Scientist: The target is a copper-binding protein from Pseudomonadota, possibly just one domain of it. What is the site like?

Colleague: It spans strands, loops and helical segments, mixing aromatic residues such as Phe27 and Tyr122 with polar ones such as Gln33 and Glu35. All structures and outcomes here are computed, and none has been checked by experiment.

Scientist: The binder is a nanobody, and numbering runs sequentially along each chain.

Target: MTATLKLAAALAALAIVPASSHAHHSFAMFDQQNERWIEGTVAEFQWTNPHTFIQVSVQQNGRAVVWSLEGGSPNILSRNGWRRTALQPGDKVRILLYPLRNGQPGGTFVEVHKEDGSVYYYHG

Starting nanobody: QVQLVESGGGLVQAGGSLRLSCAASGFILSNARVHWYRQAPGKEREWVAAISAGSGFTHYADSVKGRFTISRDNAKNTVYLQMNSLKPEDTAVYYCNVFQMKSLDDPLDYWGQGTQVTVSS

In silico complex, binder last:
């Protein structure tokens, strides 16, 4: 069982609030111990600061479910060969990700495999 | 200081077996995804196998599936590649690669120096 830590509230912050709490965004929400693969169609590639996003439409039980996959900044991704044009709406992809611990459709992407055989890696 | 040291390579006849090791220092391998890659002379480096962090899901390239097995010994902080039924086309330098995200903007990506595998026909 993974749990999203609550500790974002600035109003009630005590000095004893665990240092593992971030006010807005913590990598702890991603389950790096239980990677997953999804297959779908890119709905949007958001090449933005401070973080990038891939919105992926995945067919689940006859319905399209959008997975929101977060990555580092454009600067971080660019070091590993990514560019704003790496992904376009309509691209068919297979994605390795670390899922959200709360079970919602999302996570952080690690590898994006395109239909033409090209691969974009978070790692080098 | 993170170091990855591959070992276990050598010369072997076709049909033979070798076990490669990737031993880590300065890093706990069970916290990371570990890959084996290989590179033959004049060819691009290709992915061979992977073992995930934690629960240790394994994945293989089609060209090695059923012949190679990746595994991890957490007590020795070492990942292995057991290579059976070796073929001359398996001849390459084999590299260990370790990947772990500390945060979205701090991916850790380490490579070993490689170990040569030569399969004679």
């Amino acid at each position: 069982m993974t749990a999203t830590l609550k500790l974002a509230a600035a109003l009630a912050a005590l000095a004893i609030v665990p240092a593992s709490s971030h006010a807005h965004h913590s990598f702890a929400m991603f389950d790096q111990q239980n990677e997953r693969w999804i297959e779908g169609t890119v709905a949007e590639f958001q090449w933005t600061n401070p973080h990038t996003f891939i919105q992926v439409s995945v067919q689940q039980n006859g319905r399209a479910v959008v997975w929101s996959l977060e990555g580092g900044s454009p600067n971080i991704l660019s070091r590993n060969g990514w560019r704003r044009t790496a992904l376009q709406p309509g691209d068919k992809v297979r994605i390795l990700l670390y899922p959200l611990r709360n079970g919602q459709p999302g996570g952080t992407f690690v590898e994006v495999h395109k239909e033409d055989g090209s691969v974009y890696y978070y790692h080098g | 200081q993170v170091q990855l040291v591959e070992s276990g390579g050598g010369l072997v006849q076709a049909g033979g077996s070798l076990r490669l090791s990737c031993a880590a220092s300065g890093f706990i391998l069970s916290n990371a995804r570990v890959h084996w890659y290989r590179q033959a002379p004049g060819k691009e480096r290709e992915w061979v196998a992977a073992i995930s962090a934690g629960s240790g899901f394994t994945h293989y390239a089609d060209s090695v599936k059923g012949r190679f097995t990746i595994s991890r010994d957490n007590a020795k902080n070492t990942v292995y590649l057991q290579m059976n039924s070796l073929k001359p086309e398996d001849t390459a330098v084999y590299y260990c690669n370790v990947f772990q995200m500390k945060s979205l903007d701090d991916p850790l990506d380490y490579w070993g120096q490689g170990t040569q595998v030569t399969v004679s026909s």

How does N31F+S55R+S103N compare with that start?

Colleague: It probably performs far worse. Binder Ser55 hydrogen-bonds to the backbone of target Gln33, while Asn31 and Ser103 only graze the target. The candidate has no reliable pose, so crowding by the larger side chains is only a guess. The start remains the running best.

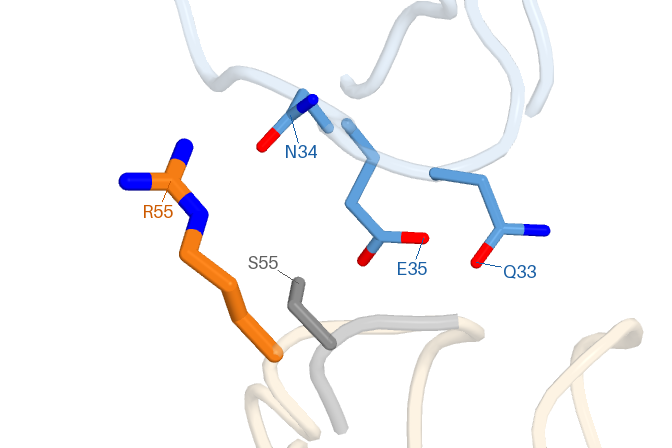
S55R near target Gln33, Asn34 and Glu35, with the old side chain gray, the new one orange and target residues blue. These views use one predicted model apiece and draw its polar contacts as dashes; the text counts only contacts that most of the models share.

Scientist: Would Q100A+L104I+D105T strengthen the grip?

Colleague: No, the predicted grip is much weaker. Binder Leu104 nestles against target Phe27, Phe30, His51, Glu70 and Gly71, and its neighbor Asp105 hydrogen-bonds to target His51 and the Ser73 backbone. Two beta-branched replacements may distort this stretch of CDR3, but no dependable pose emerges to show it.

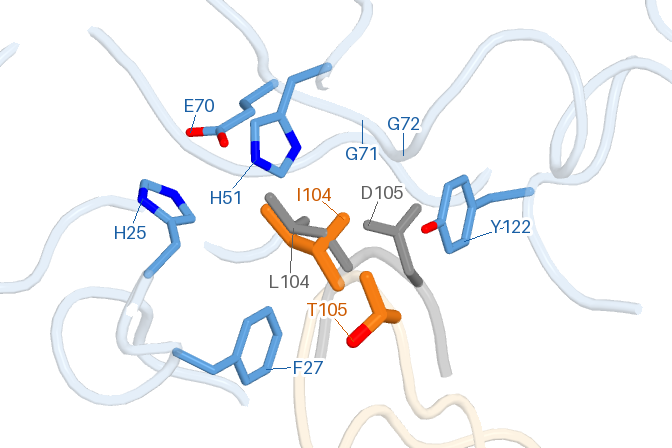
L104I and D105T with target residues including Phe27, His51 and Tyr122.

Scientist: Might R33H+F57R+K102Y bind more poorly?

Colleague: Yes, far poorer binding is expected. Binder Arg33 forms a salt bridge with target Glu35 and rests on Leu96. Histidine is shorter and mostly uncharged, so it plausibly loses both. The other two positions make only faint contact, though with the placement uncertain I cannot clear them.

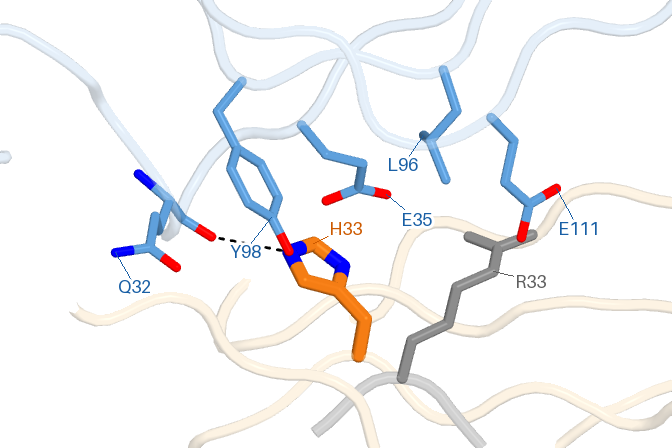
R33H beside target Glu35, Leu96 and Glu111.

Scientist: Can I order F99L without worrying about losing binding?

Colleague: No, binding likely drops sharply. Binder Phe99 lies against target Val110, Tyr122 and His123, and this substitution alone leaves no convincing pose. Leucine is also hydrophobic, so I infer that the patch needs the ring's broad, flat surface.

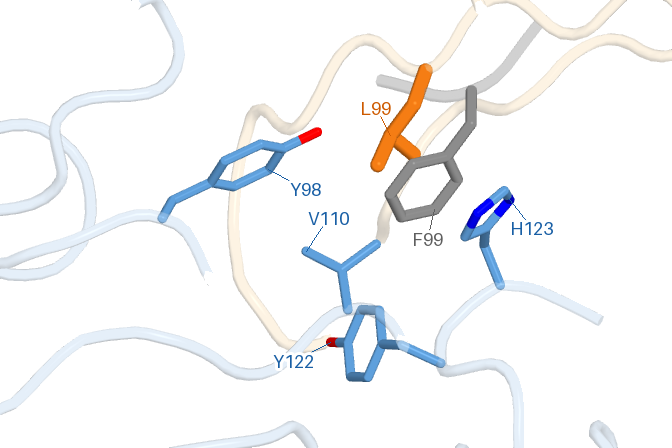
F99L among target Tyr98, Val110, Tyr122 and His123.

Scientist: Is S55G+F57S+P107I positive, negative or null for affinity?

Colleague: Positive, most likely, and it becomes the running best. Binder Ser57 hydrogen-bonds to target Glu35, which the phenylalanine only brushed. Ile107 covers target Tyr122 and His123, where proline met Ile76 and Tyr122. Those changes may outweigh the losses: Gly55 gives up its bond to target Gln33, binder His35 leaves target His123, and binder Asp109 releases target Gly124.

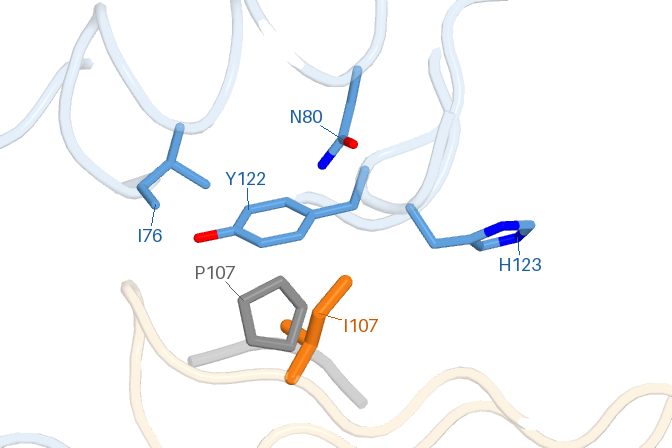
P107I with target Ile76, Asn80, Tyr122 and His123.

Scientist: Would you class S57T+S103Q+L104F as enhancing, neutral or detrimental?

Colleague: Detrimental, by prediction, so it is set aside. Binder Phe104 keeps leucine's contacts and adds target Gly72, Thr57 bonds to target Asn34 instead of Glu35, and Gln103 stays peripheral. Despite gains elsewhere, binder Arg33 loses target Leu96 and binder Phe99 loses target Tyr122. The larger ring may shift the fit, but it is not tested alone.

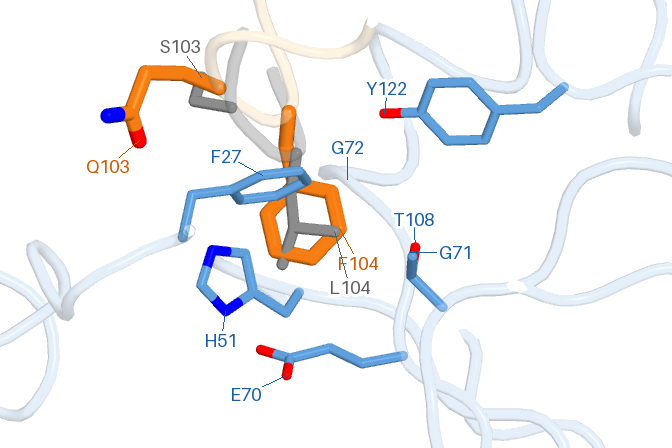
L104F and S103Q near target Phe27, His51, Gly72 and Tyr122.

Scientist: How does S30T+S57F+S103Y measure up to the running best?

Colleague: It probably falls far short. Restoring binder Phe57 trades the hydrogen bond to target Glu35 for packing on Asn34 and Glu35. Binder Tyr103 reaches target His24, Thr30 remains marginal, and Arg33 again loses target Leu96. These modest shifts do not explain so large a drop.

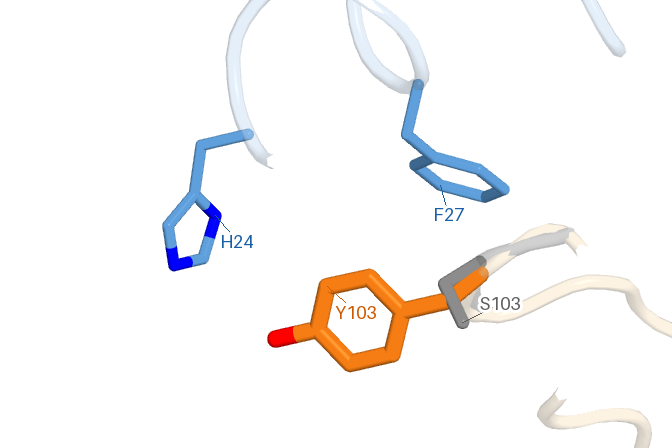
S103Y next to target His24 and Phe27.

Scientist: Would S30A tighten the hold?

Colleague: No, predicted binding stays roughly where it is, and the running best stands. Serine and alanine both only skim target Gln33, so the hydroxyl seems to add little in this design.

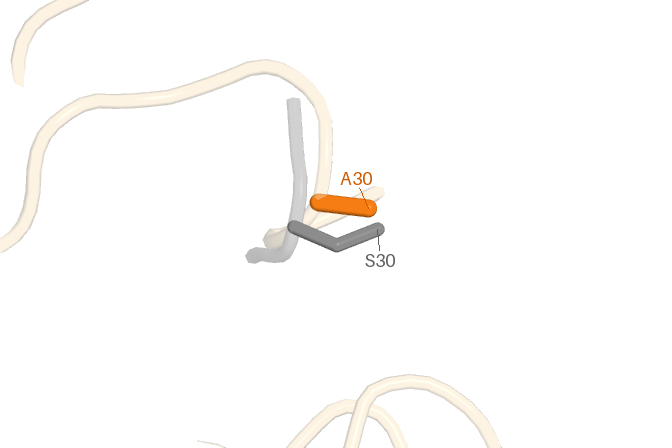
S30A, with no target residue near enough to be drawn.

Scientist: Should I expect D109Y to bind more poorly?

Colleague: No, it is predicted to bind better and becomes the running best. Binder Asp109 now hardly reaches target His123, whereas tyrosine both packs against it and hydrogen-bonds to it. A longer, aromatic side chain apparently suits that exposed ring. Binder Gly54 also gains a backbone-to-backbone hydrogen bond with target Gln33.

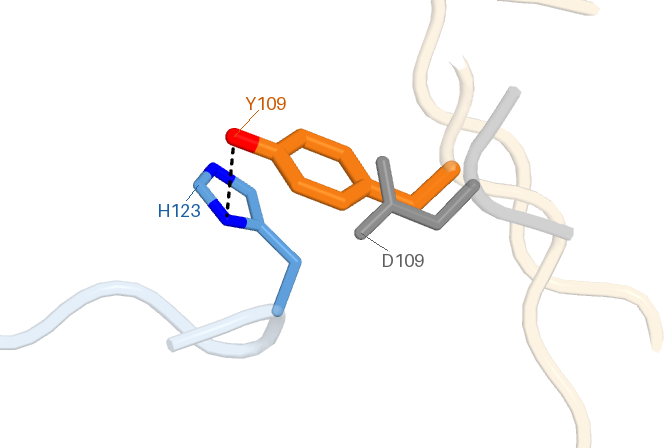
D109Y beside target His123.

Scientist: Is S30G+S52N+G54M safe to order?

Colleague: No, binding likely falls steeply. All three positions lose steady contact, including binder Ser52's packing on target Glu35 and Gly54's backbone bonds to target Gln33. Binder Arg33 also loses target Leu96, and His59 its bond to target Glu35. Larger residues may keep CDR2 from approaching closely.

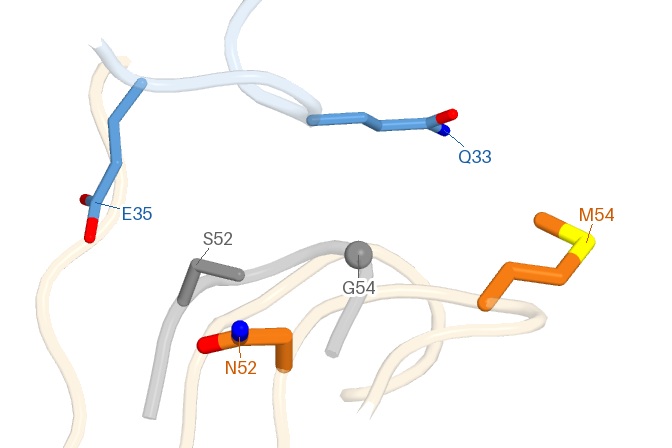
S52N and G54M near target Gln33 and Glu35.

Scientist: How would you rate N31T+Q100L+M101Y for affinity?

Colleague: Strongly negative, most likely. Binder Met101 fits among target Phe27, Tyr98, Thr108 and Tyr122, with a backbone bond to Gln32, while the other two positions are peripheral. A rigid tyrosine may not fit where flexible methionine does, though the candidate yields no trustworthy pose.

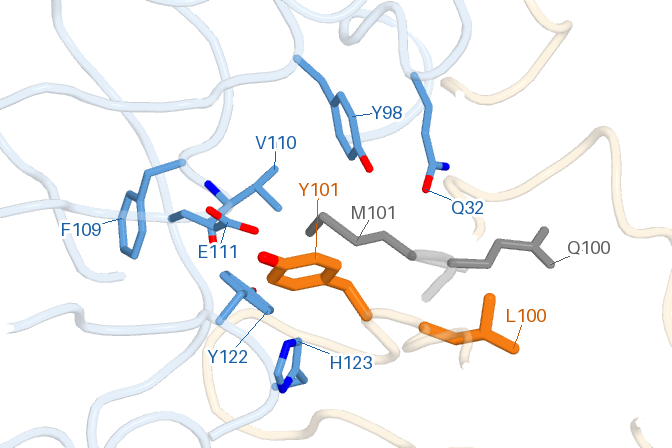
M101Y and Q100L, overlaid on the earlier design's pose, near target Gln32, Tyr98 and Tyr122.

Scientist: Which class does S57N+L104N+Y109E fall into?

Colleague: Detrimental, and heavily so in the prediction. Binder Ser57 only grazes target Glu35 by now, but Asn104 would put a polar amide against target Phe27 and Phe30, and Glu109 removes the ring lying on target His123. Either could matter, and the pose is too uncertain to say.

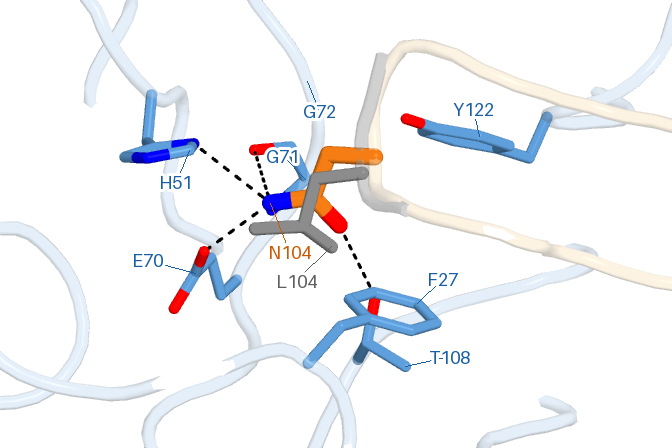
L104N with target residues including Phe27, His51 and Tyr122.

Scientist: How does Q100S fare against the running best?

Colleague: It probably matches it, and is not carried forward. Either side chain makes only glancing contact with target Gln32. Binder His59 loses its hydrogen bond to target Glu35, which suggests that this bond is dispensable here.

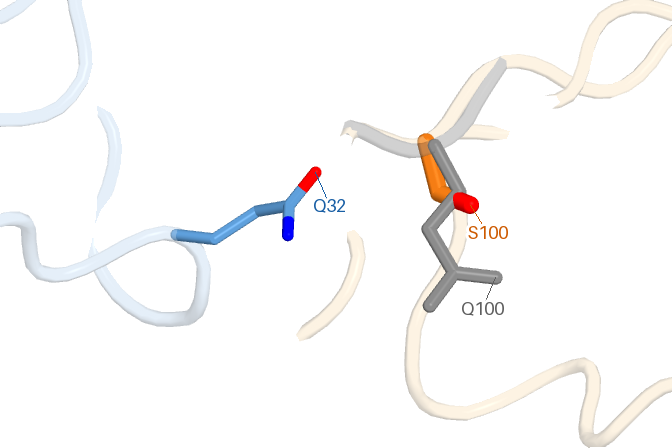
Q100S near target Gln32.

Scientist: Would S57I+F99P+K102V give a firmer grip?

Colleague: No, the modelled grip is far weaker, with no settled pose. Binder Ser57 and Lys102 contribute little contact, but proline removes Phe99's ring from target Tyr98, Val110, Tyr122 and His123 and constrains the backbone. Given F99L, that is my main suspect.

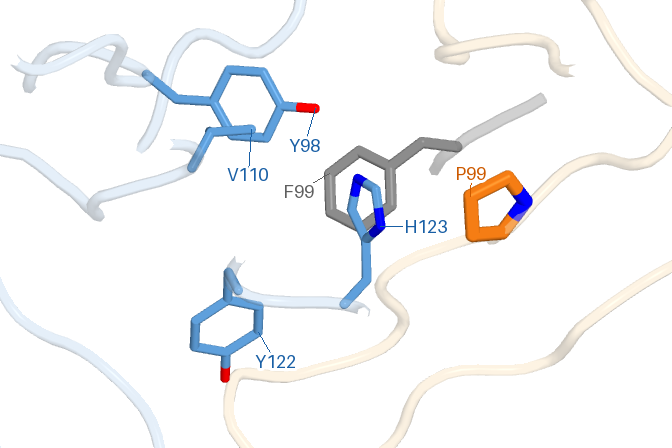
F99P among target Tyr98, Val110, Tyr122 and His123.

Scientist: Might L29F+A53G+K102L bind less well?

Colleague: No, better binding is expected, making it the running best. Binder position 29 still has no steady contact, Gly53 touches target Gln33 less than alanine does, and Leu102, like lysine, just brushes target Phe27. The gains are nearby: binder Ser30 and Asn31 hydrogen-bond to target Gln33, and binder Ser57 packs on target Glu35. The loops may settle differently, but no single substitution can take the credit.

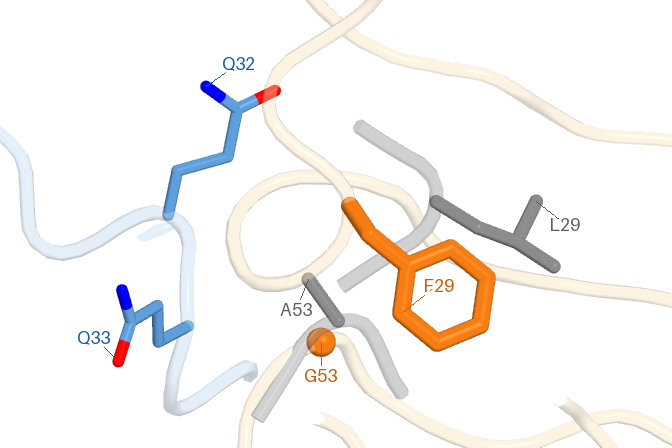
A53G and L29F near target Gln32 and Gln33.

Scientist: Can I order S30T+R33K+Y109N without risking binding?

Colleague: No, a large drop is predicted. Binder Arg33 by now bridges target Glu35 and Glu111 and lies on Leu96. Lysine keeps Glu35 and bonds to the target backbone, but loses the other two partners, perhaps for lack of arginine's broad charged tip. Binder positions 30, 31 and 54 lose bonds to target Gln33. Asn109 still contacts target His123, and new framework contacts apparently do not compensate.

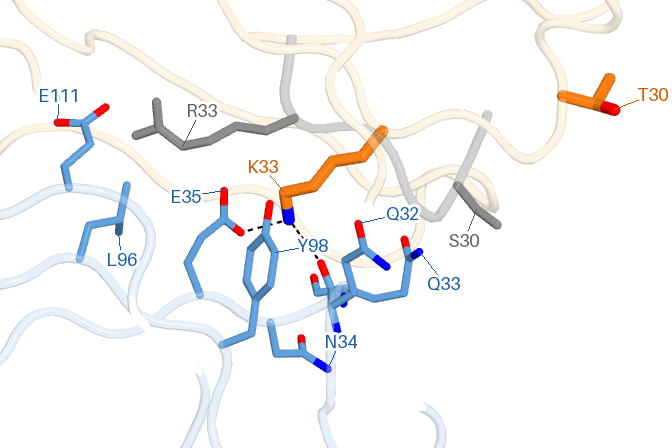
R33K and S30T near target Gln33, Glu35, Leu96 and Glu111.

Scientist: Which design is best overall?

Colleague: The one carrying L29F+A53G+S55G+F57S+K102L+P107I+D109Y. It is predicted to bind far better than the start, with a confidently modelled interface.

Final nanobody: QVQLVESGGGLVQAGGSLRLSCAASGFIFSNARVHWYRQAPGKEREWVAAISGGGGSTHYADSVKGRFTISRDNAKNTVYLQMNSLKPEDTAVYYCNVFQMLSLDDILYYWGQGTQVTVSS

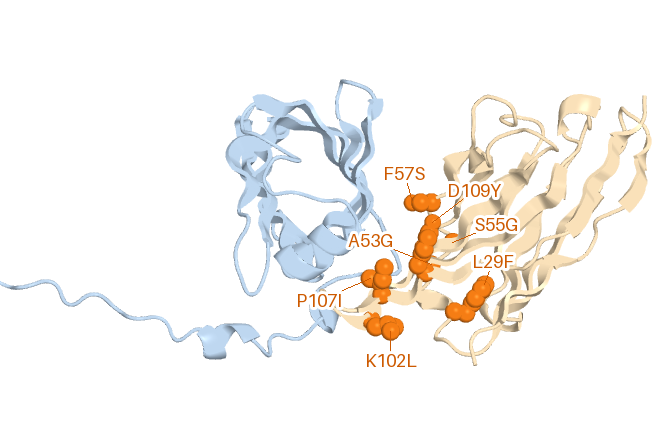
The final complex, with the target pale blue, the binder pale orange and side chains that differ from the start as orange spheres.

Scientist: So what does this target want from a binder?

Colleague: The predictions favor a hydrophobic CDR3 over the target's aromatic surface: Phe99 against target Val110, Tyr122 and His123, flexible Met101 between target Phe27 and Tyr98, and Leu104 by target Phe27 and Phe30, with Asp105 bonding to the target Ser73 backbone. Binder Ile107 and Tyr109 extend the cover over target His123. On the polar side, they favor binder Arg33 between target Glu35 and Glu111, Ser30 and Asn31 bonding to target Gln33, and small CDR2 residues at 52 to 55 and 57.

They argue against removing the ring at 99, adding bulk to CDR2, or replacing Arg33, Met101 or Leu104. Only the preferences for Phe99 and Tyr109 rest on single substitutions, so the others are less certain.